The binder covers a surface of the sugar fermentation stimulation protein homolog from Bacillota where strands, loops and helices meet. One part offers a phenylalanine among polar and charged side chains; another presents an aspartate among several arginines. The binder is a helical minibinder of 86 residues.

Target sequence: MGYKIPGEKIEGRFIKRLNRFEAIVEIEEKEILCHVPNTGRLRELLLPNAKVFLVRSNNKNRKTEWTLMFVEKNKGLVCINSAMANRVLESAIKENVVKLEKGVLKREVSFYNSKFDFFIDGNEKTFIEVKCATFEENGIAKFPDAPTDRGRRHIEELIKAVELGYKAKIIFVAFMDCVNLFTPYKEMDEKFALTLKKAKEKGVEVIAYRCSIELDEINVIDKITVEL

Starting binder sequence: NERIKRRLKRRIKRQFKRGFKKFGLSKADQRQARRMLAKVVNDEDPDAAVELYYFISGAGLNTPQISELDRLMNQFEADMMRVNNQ

At the outset, the binder's third helix lies against target F21, its fourth helix runs from target L18 past R20 to D149, and the end of its second helix and the following loop face target R150 and R153. All structures here, and all judgments of whether binding rises, falls or holds, are computed rather than measured. Each round compares one substitution with the parent, the best design up to that point.

## Round 1: S67M

Binder S67, in the fourth helix, makes hydrogen bonds to target N19 and to the backbone of target L18. Replacing it with methionine is predicted to destabilize the complex severely.

The variant cannot be placed reliably on the target, so its contacts are unknown. Methionine has no hydroxyl and needs much more room than serine, which probably makes it a poor match for a site so near the target backbone. The starting design remains the parent.

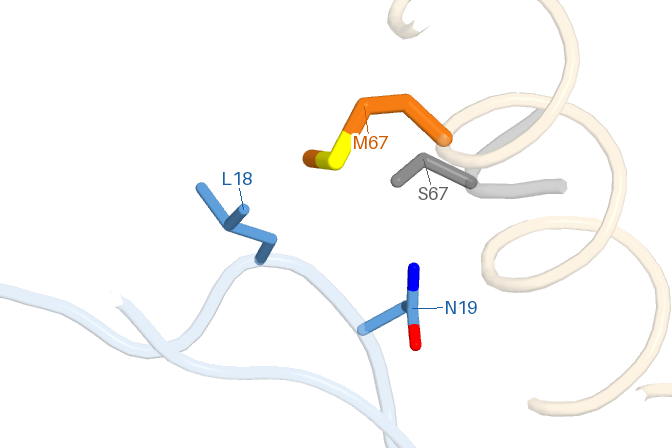
S67M near target L18 and N19, with the variant laid onto the parent's pose, the old side chain in gray, the new one in orange and target residues in blue. These views use one predicted model apiece and draw its polar contacts as dashes; the text follows the consensus of the predictions, so the two can differ.

## Round 2: E77Q

Farther along the fourth helix, binder E77 forms a salt bridge with target R20. Glutamine preserves its approximate size and shape while removing the charge. Computed binding goes down sharply.

No dependable bound arrangement emerges for this variant. Because the two side chains are so alike in shape, the result suggests that the negative charge opposite the arginine is what matters. E77 is retained.

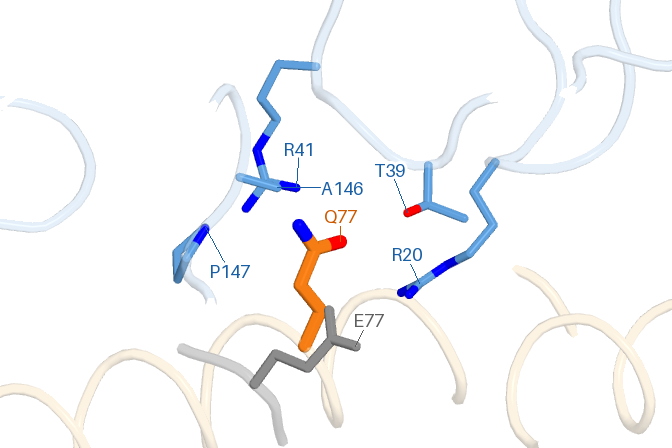
E77Q, with the variant laid onto the parent's pose, near target R20, T39, R41, A146 and P147.

## Round 3: M81H

Binder M81, one helical turn beyond E77, rests against target P147. The predicted effect of substituting histidine is positive.

H81 keeps the proline contact and also meets target D149, forming a hydrogen bond to it. Elsewhere, binder D47 gains a salt bridge to target R150, the backbone of binder N84 bonds to target R152, and binder N85 bonds to target D149. Binder A49 and V50 lose contact with target F21, as does binder Y54 with target R62. A ring able to donate a hydrogen bond plausibly suits the nearby aspartate better than methionine does, although the wider adjustments may contribute. M81H is carried forward.

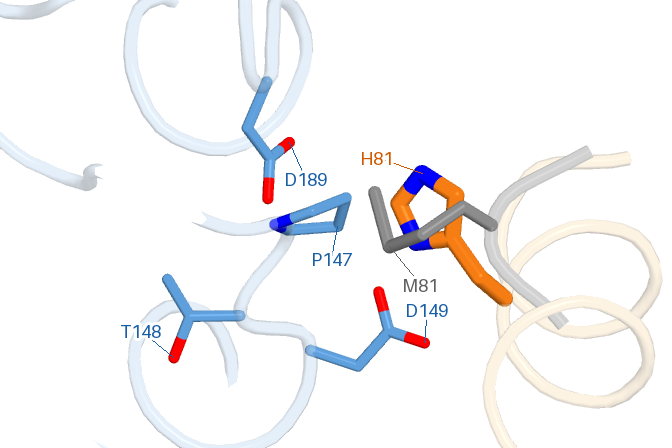
M81H beside target P147, T148, D149 and D189.

## Round 4: N84H

Near the end of the fourth helix, binder N84 lies against target D149 and hydrogen-bonds to it, while its backbone bonds to target R152. Histidine at this position is computed to be strongly unfavorable.

The binder shifts, and H84 only grazes target D149 and D189. Binder H81 loses its hold on target D149, and the salt bridge from binder D47 to target R150 disappears. The larger ring probably cannot reproduce the geometry of the asparagine amide. Thus a side chain that suits one position can disrupt another, even when both face the same target residue. The parent keeps N84.

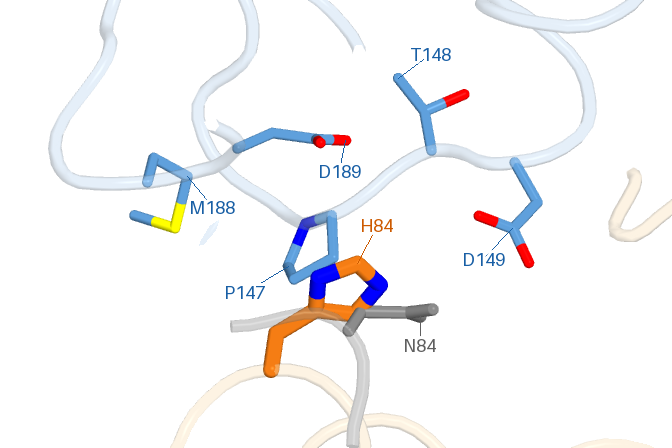
N84H, with the parent laid onto the variant's pose, near target P147, T148, D149, M188 and D189.

## Round 5: N74Q

In the current parent, binder N74 of the fourth helix makes only marginal contact with target R20. Glutamine extends the same amide by one methylene group. This substitution is predicted to stabilize the complex.

Q74 settles against the arginine. In the third helix, binder P46 now meets target T39, and binder D47 trades its salt bridge to target R150 for a hydrogen bond to target S82 and contact with A83. Binder Y53 loses its hydrogen bond and contact with target E22. The added reach toward R20 is a likely benefit, though it cannot be separated from these accompanying changes. The new parent carries M81H and N74Q.

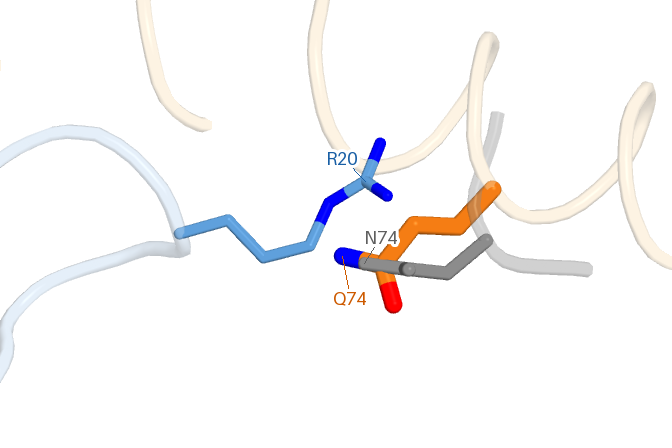
N74Q beside target R20.

## Round 6: Y53F

Binder Y53, in the third helix, lies against target F21. Changing it to phenylalanine removes only the hydroxyl group. Computed binding goes up.

F53 contacts the same target ring, and the contacts alone do not explain the gain. One possibility is that the tyrosine hydroxyl, which no longer bonds to target E22 in this parent, is partly withdrawn from water without compensation. Phenylalanine would keep the aromatic contact and avoid that cost. Y53F joins the parent.

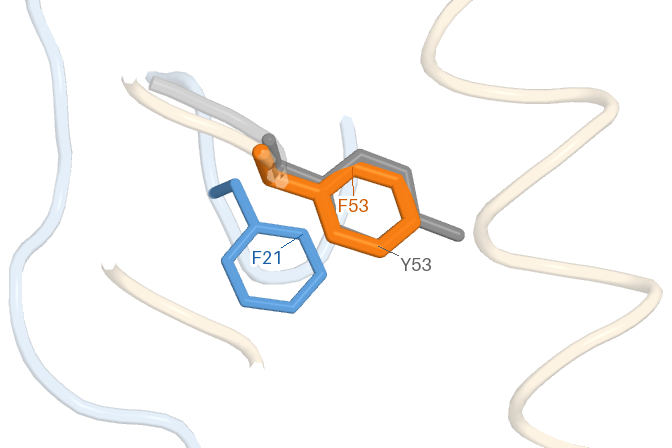
Y53F beside target F21.

## Round 7: S67L

Binder S67, which in this parent hydrogen-bonds to target N19, is replaced by the branched, nonpolar leucine. The predicted effect is negative.

L67 merely brushes target L18 and N19, and binder D70 loses contact with N19. Binder V50 also parts from target N38. As with methionine, the likely difficulty is that a larger side chain gives up a hydrogen bond without finding a snug nonpolar fit in return. Serine stays.

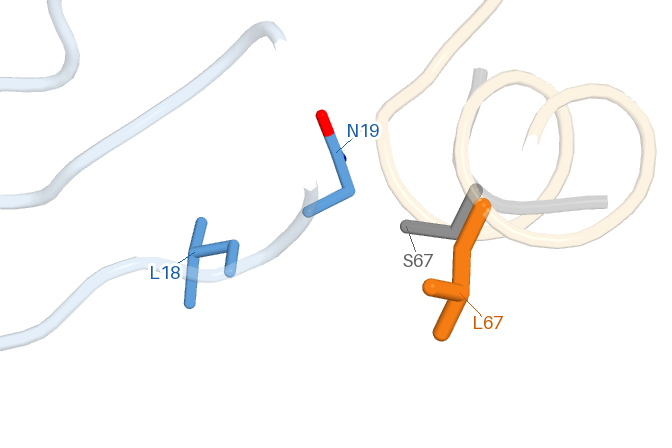
S67L beside target L18 and N19.

## Round 8: D43Q

Binder D43, at the end of the second helix, uses its backbone to hydrogen-bond to target R150 and R153. Glutamine makes the side chain longer and neutral. Computed binding is essentially unchanged.

Q43 retains the backbone bond to R150 but not that to R153, and binder Y54 gains contact with target E65. Since position 43 interacts through its main chain, it seems able to do without the negative charge. With no clear advantage, the substitution is not carried forward.

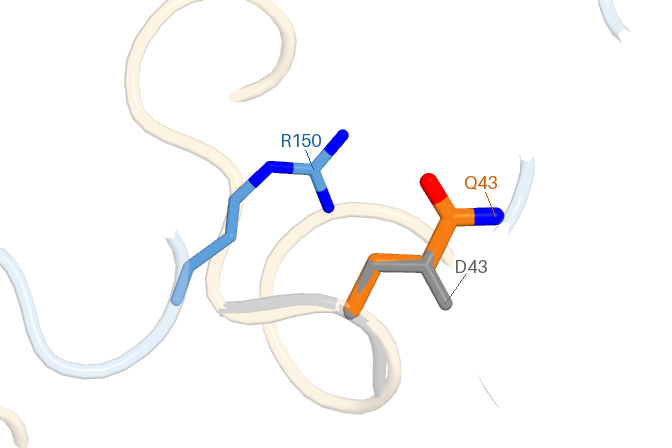
D43Q beside target R150.

## Round 9: D43G

The same binder aspartate, with its backbone bonds to target R150 and R153, now becomes glycine, which has no side chain. The change is predicted to destabilize the complex greatly.

The binder adopts a different pose, in which G43 has no persistent contact with the target. Glycine has the backbone atoms needed for those bonds, but it is flexible and tends to weaken helices. Taken with the tolerance of glutamine, this suggests that a side chain here helps hold the backbone in a shape the arginines can engage. The parent retains D43.

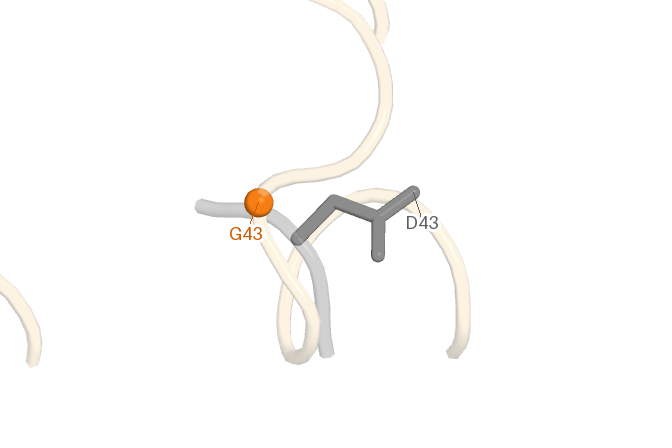
D43G, with the parent laid onto the variant's pose and no target residue near enough to be drawn.

## Round 10: S67Y

Tyrosine replaces binder S67, the hydrogen-bond partner of target N19, placing a hydroxyl at the far end of an aromatic ring. The substitution is computed to be unfavorable.

Y67 makes only glancing contact with target L18 and N19, and binder D70 again loses contact with N19. A hydroxyl held so far from the helix apparently cannot stand in for that of serine. Methionine, leucine and tyrosine together point to a site suited to a small polar residue, and S67 is kept.

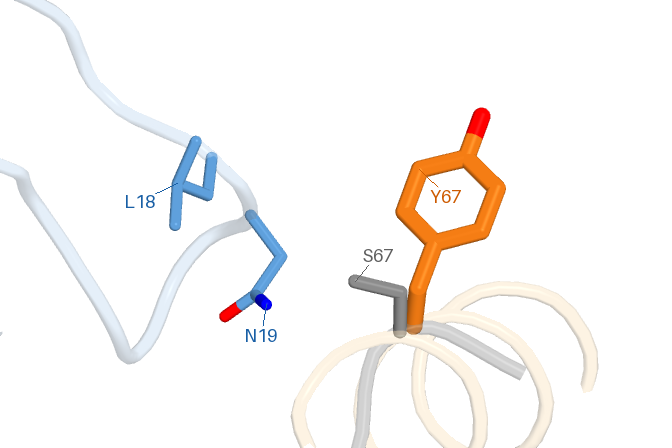
S67Y beside target L18 and N19.

## Round 11: D45A

In the loop between the second and third helices, binder D45 lies against target R150 and forms a salt bridge with it. When it is shortened to alanine, computed binding goes down.

A45 scarcely reaches the arginine, and the neighboring contacts rearrange. Binder D43 and P46 come against target R150, with P46 leaving target T39. The salt bridge to target R153 passes from binder E44 to D43, and E44 is no longer close to the like charge of target D149. These adjustments apparently fail to repay the loss of the aspartate's charge pairing. D45 remains in the parent.

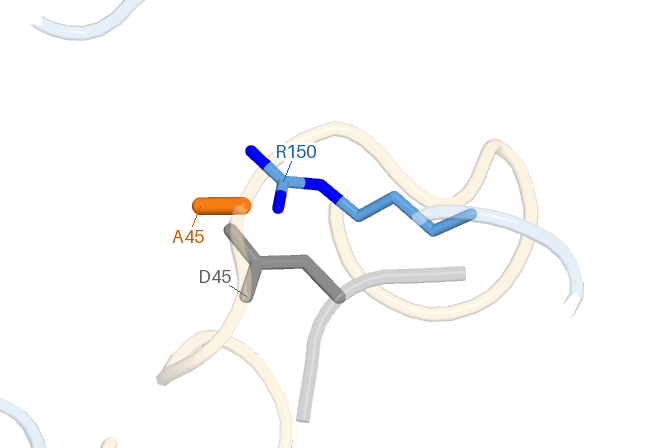
D45A beside target R150.

## Round 12: D47N

Binder D47, early in the third helix, hydrogen-bonds to target S82 and touches target A83. Asparagine offers a similar shape without the charge. The predicted effect is neutral.

N47 preserves both interactions, probably because a serine can bond to an amide as well as to a carboxylate. The comparison with E77Q is instructive: there the same kind of substitution removes a salt bridge, whereas here the partners are uncharged. The parent is left as it is.

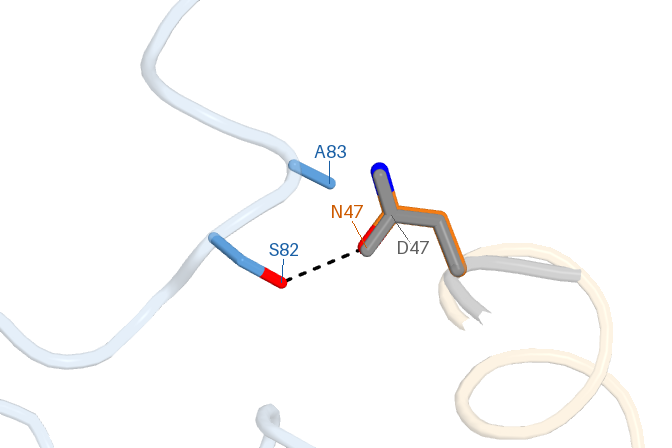
D47N beside target S82 and A83.

## Round 13: P46D

Binder P46 begins the third helix and sits against target T39. Aspartate replaces its rigid ring with a short, charged side chain. The complex is predicted to be about as stable as before.

D46 maintains the contact with T39. Both proline and aspartate are common in the first turn of a helix, which may explain why either serves here. The substitution is not adopted.

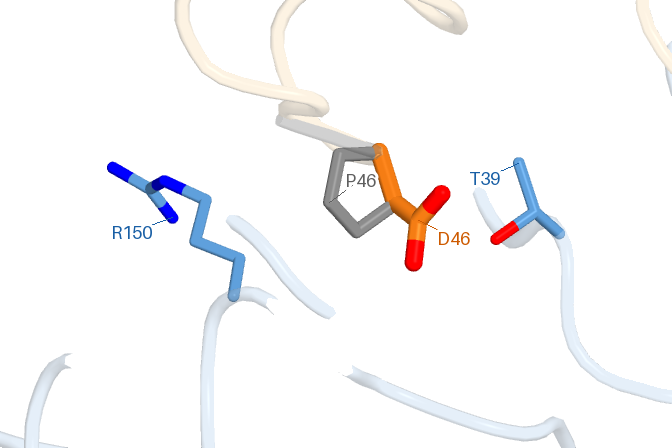
P46D beside target T39 and R150.

## Round 14: Y54M

Binder Y54, in the third helix, lies against target H35 and R62, and its backbone hydrogen-bonds to R62. With flexible methionine in place of the aromatic residue, computed binding holds roughly steady.

M54 touches both target residues but lacks the backbone bond. Binder H81 gains contact with target P147, while binder V50 leaves target N38 and binder N85 loses a hydrogen bond to target K191. Position 54 appears able to cover this patch without an aromatic ring. The parent keeps tyrosine.

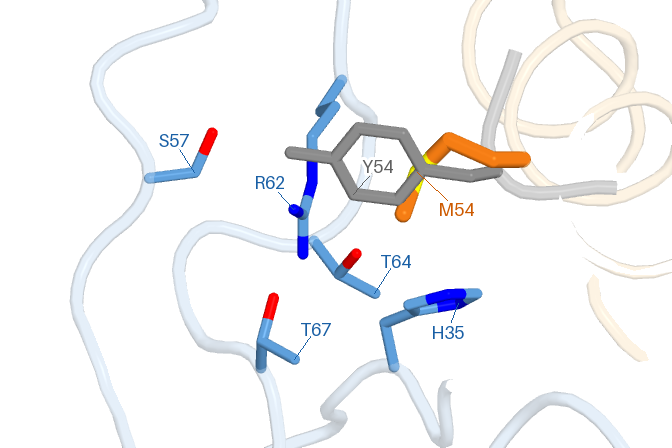
Y54M among target H35, S57, R62, T64 and T67.

## Round 15: Y54W

Tryptophan puts a larger ring system in place of binder Y54, against target H35 and R62. This substitution is computed to be neither clearly favorable nor unfavorable.

W54 keeps both side-chain contacts and forms a hydrogen bond to target E65, while the backbone bond to R62 is lost. The gain and loss may offset each other, but the methionine result suggests more simply that several large side chains fit this surface similarly well. Y54 is retained.

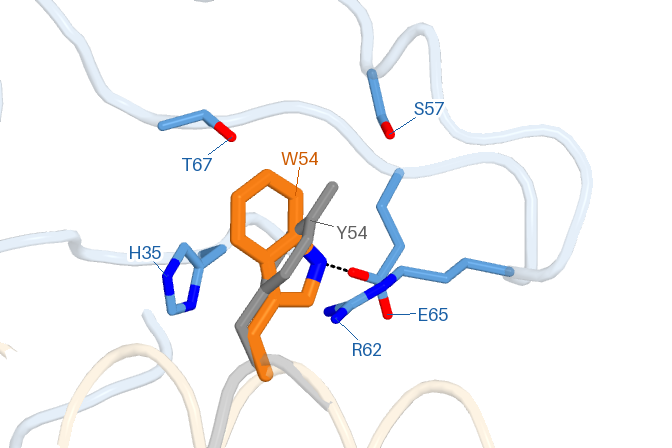
Y54W among target H35, S57, R62, E65 and T67.

## The final design and the target's preferences

The best design of the series is the parent established in round 6, carrying Y53F, N74Q and M81H. Its predicted binding is far better than that of the starting design, and its interface is modelled with confidence.

Final binder sequence: NERIKRRLKRRIKRQFKRGFKKFGLSKADQRQARRMLAKVVNDEDPDAAVELFYFISGAGLNTPQISELDRLMQQFEADMHRVNNQ

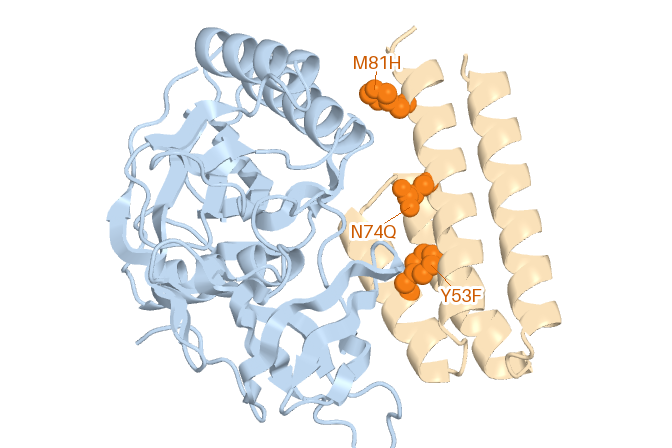
The whole final complex, with the target in pale blue, the binder in pale orange and the side chains that differ from the start as orange spheres.

Along the binder's fourth helix, the predictions favor polar side chains closely matched in size and charge to their partners. These are a small serine at 67 for target N19, an acid at 77 for target R20, and glutamine rather than asparagine at 74 to reach the same arginine. Binder D70 also pairs with R20, although no substitution tests it. Around target D149, the favored arrangement is histidine at binder position 81 and a compact asparagine at 84.

In the binder's third helix and the residues before it, the predictions favor phenylalanine over tyrosine at 53, against target F21, and an acid at 45, opposite target R150. There is more latitude at binder positions 46, 47 and 54, where the substitutions tried preserve the main contacts, and at 43, which accepts glutamine. The changes the predictions warn against are bulky residues at 67, histidine at 84, glycine at 43, and removal of the negative charges at 45 and 77 that meet the target's arginines.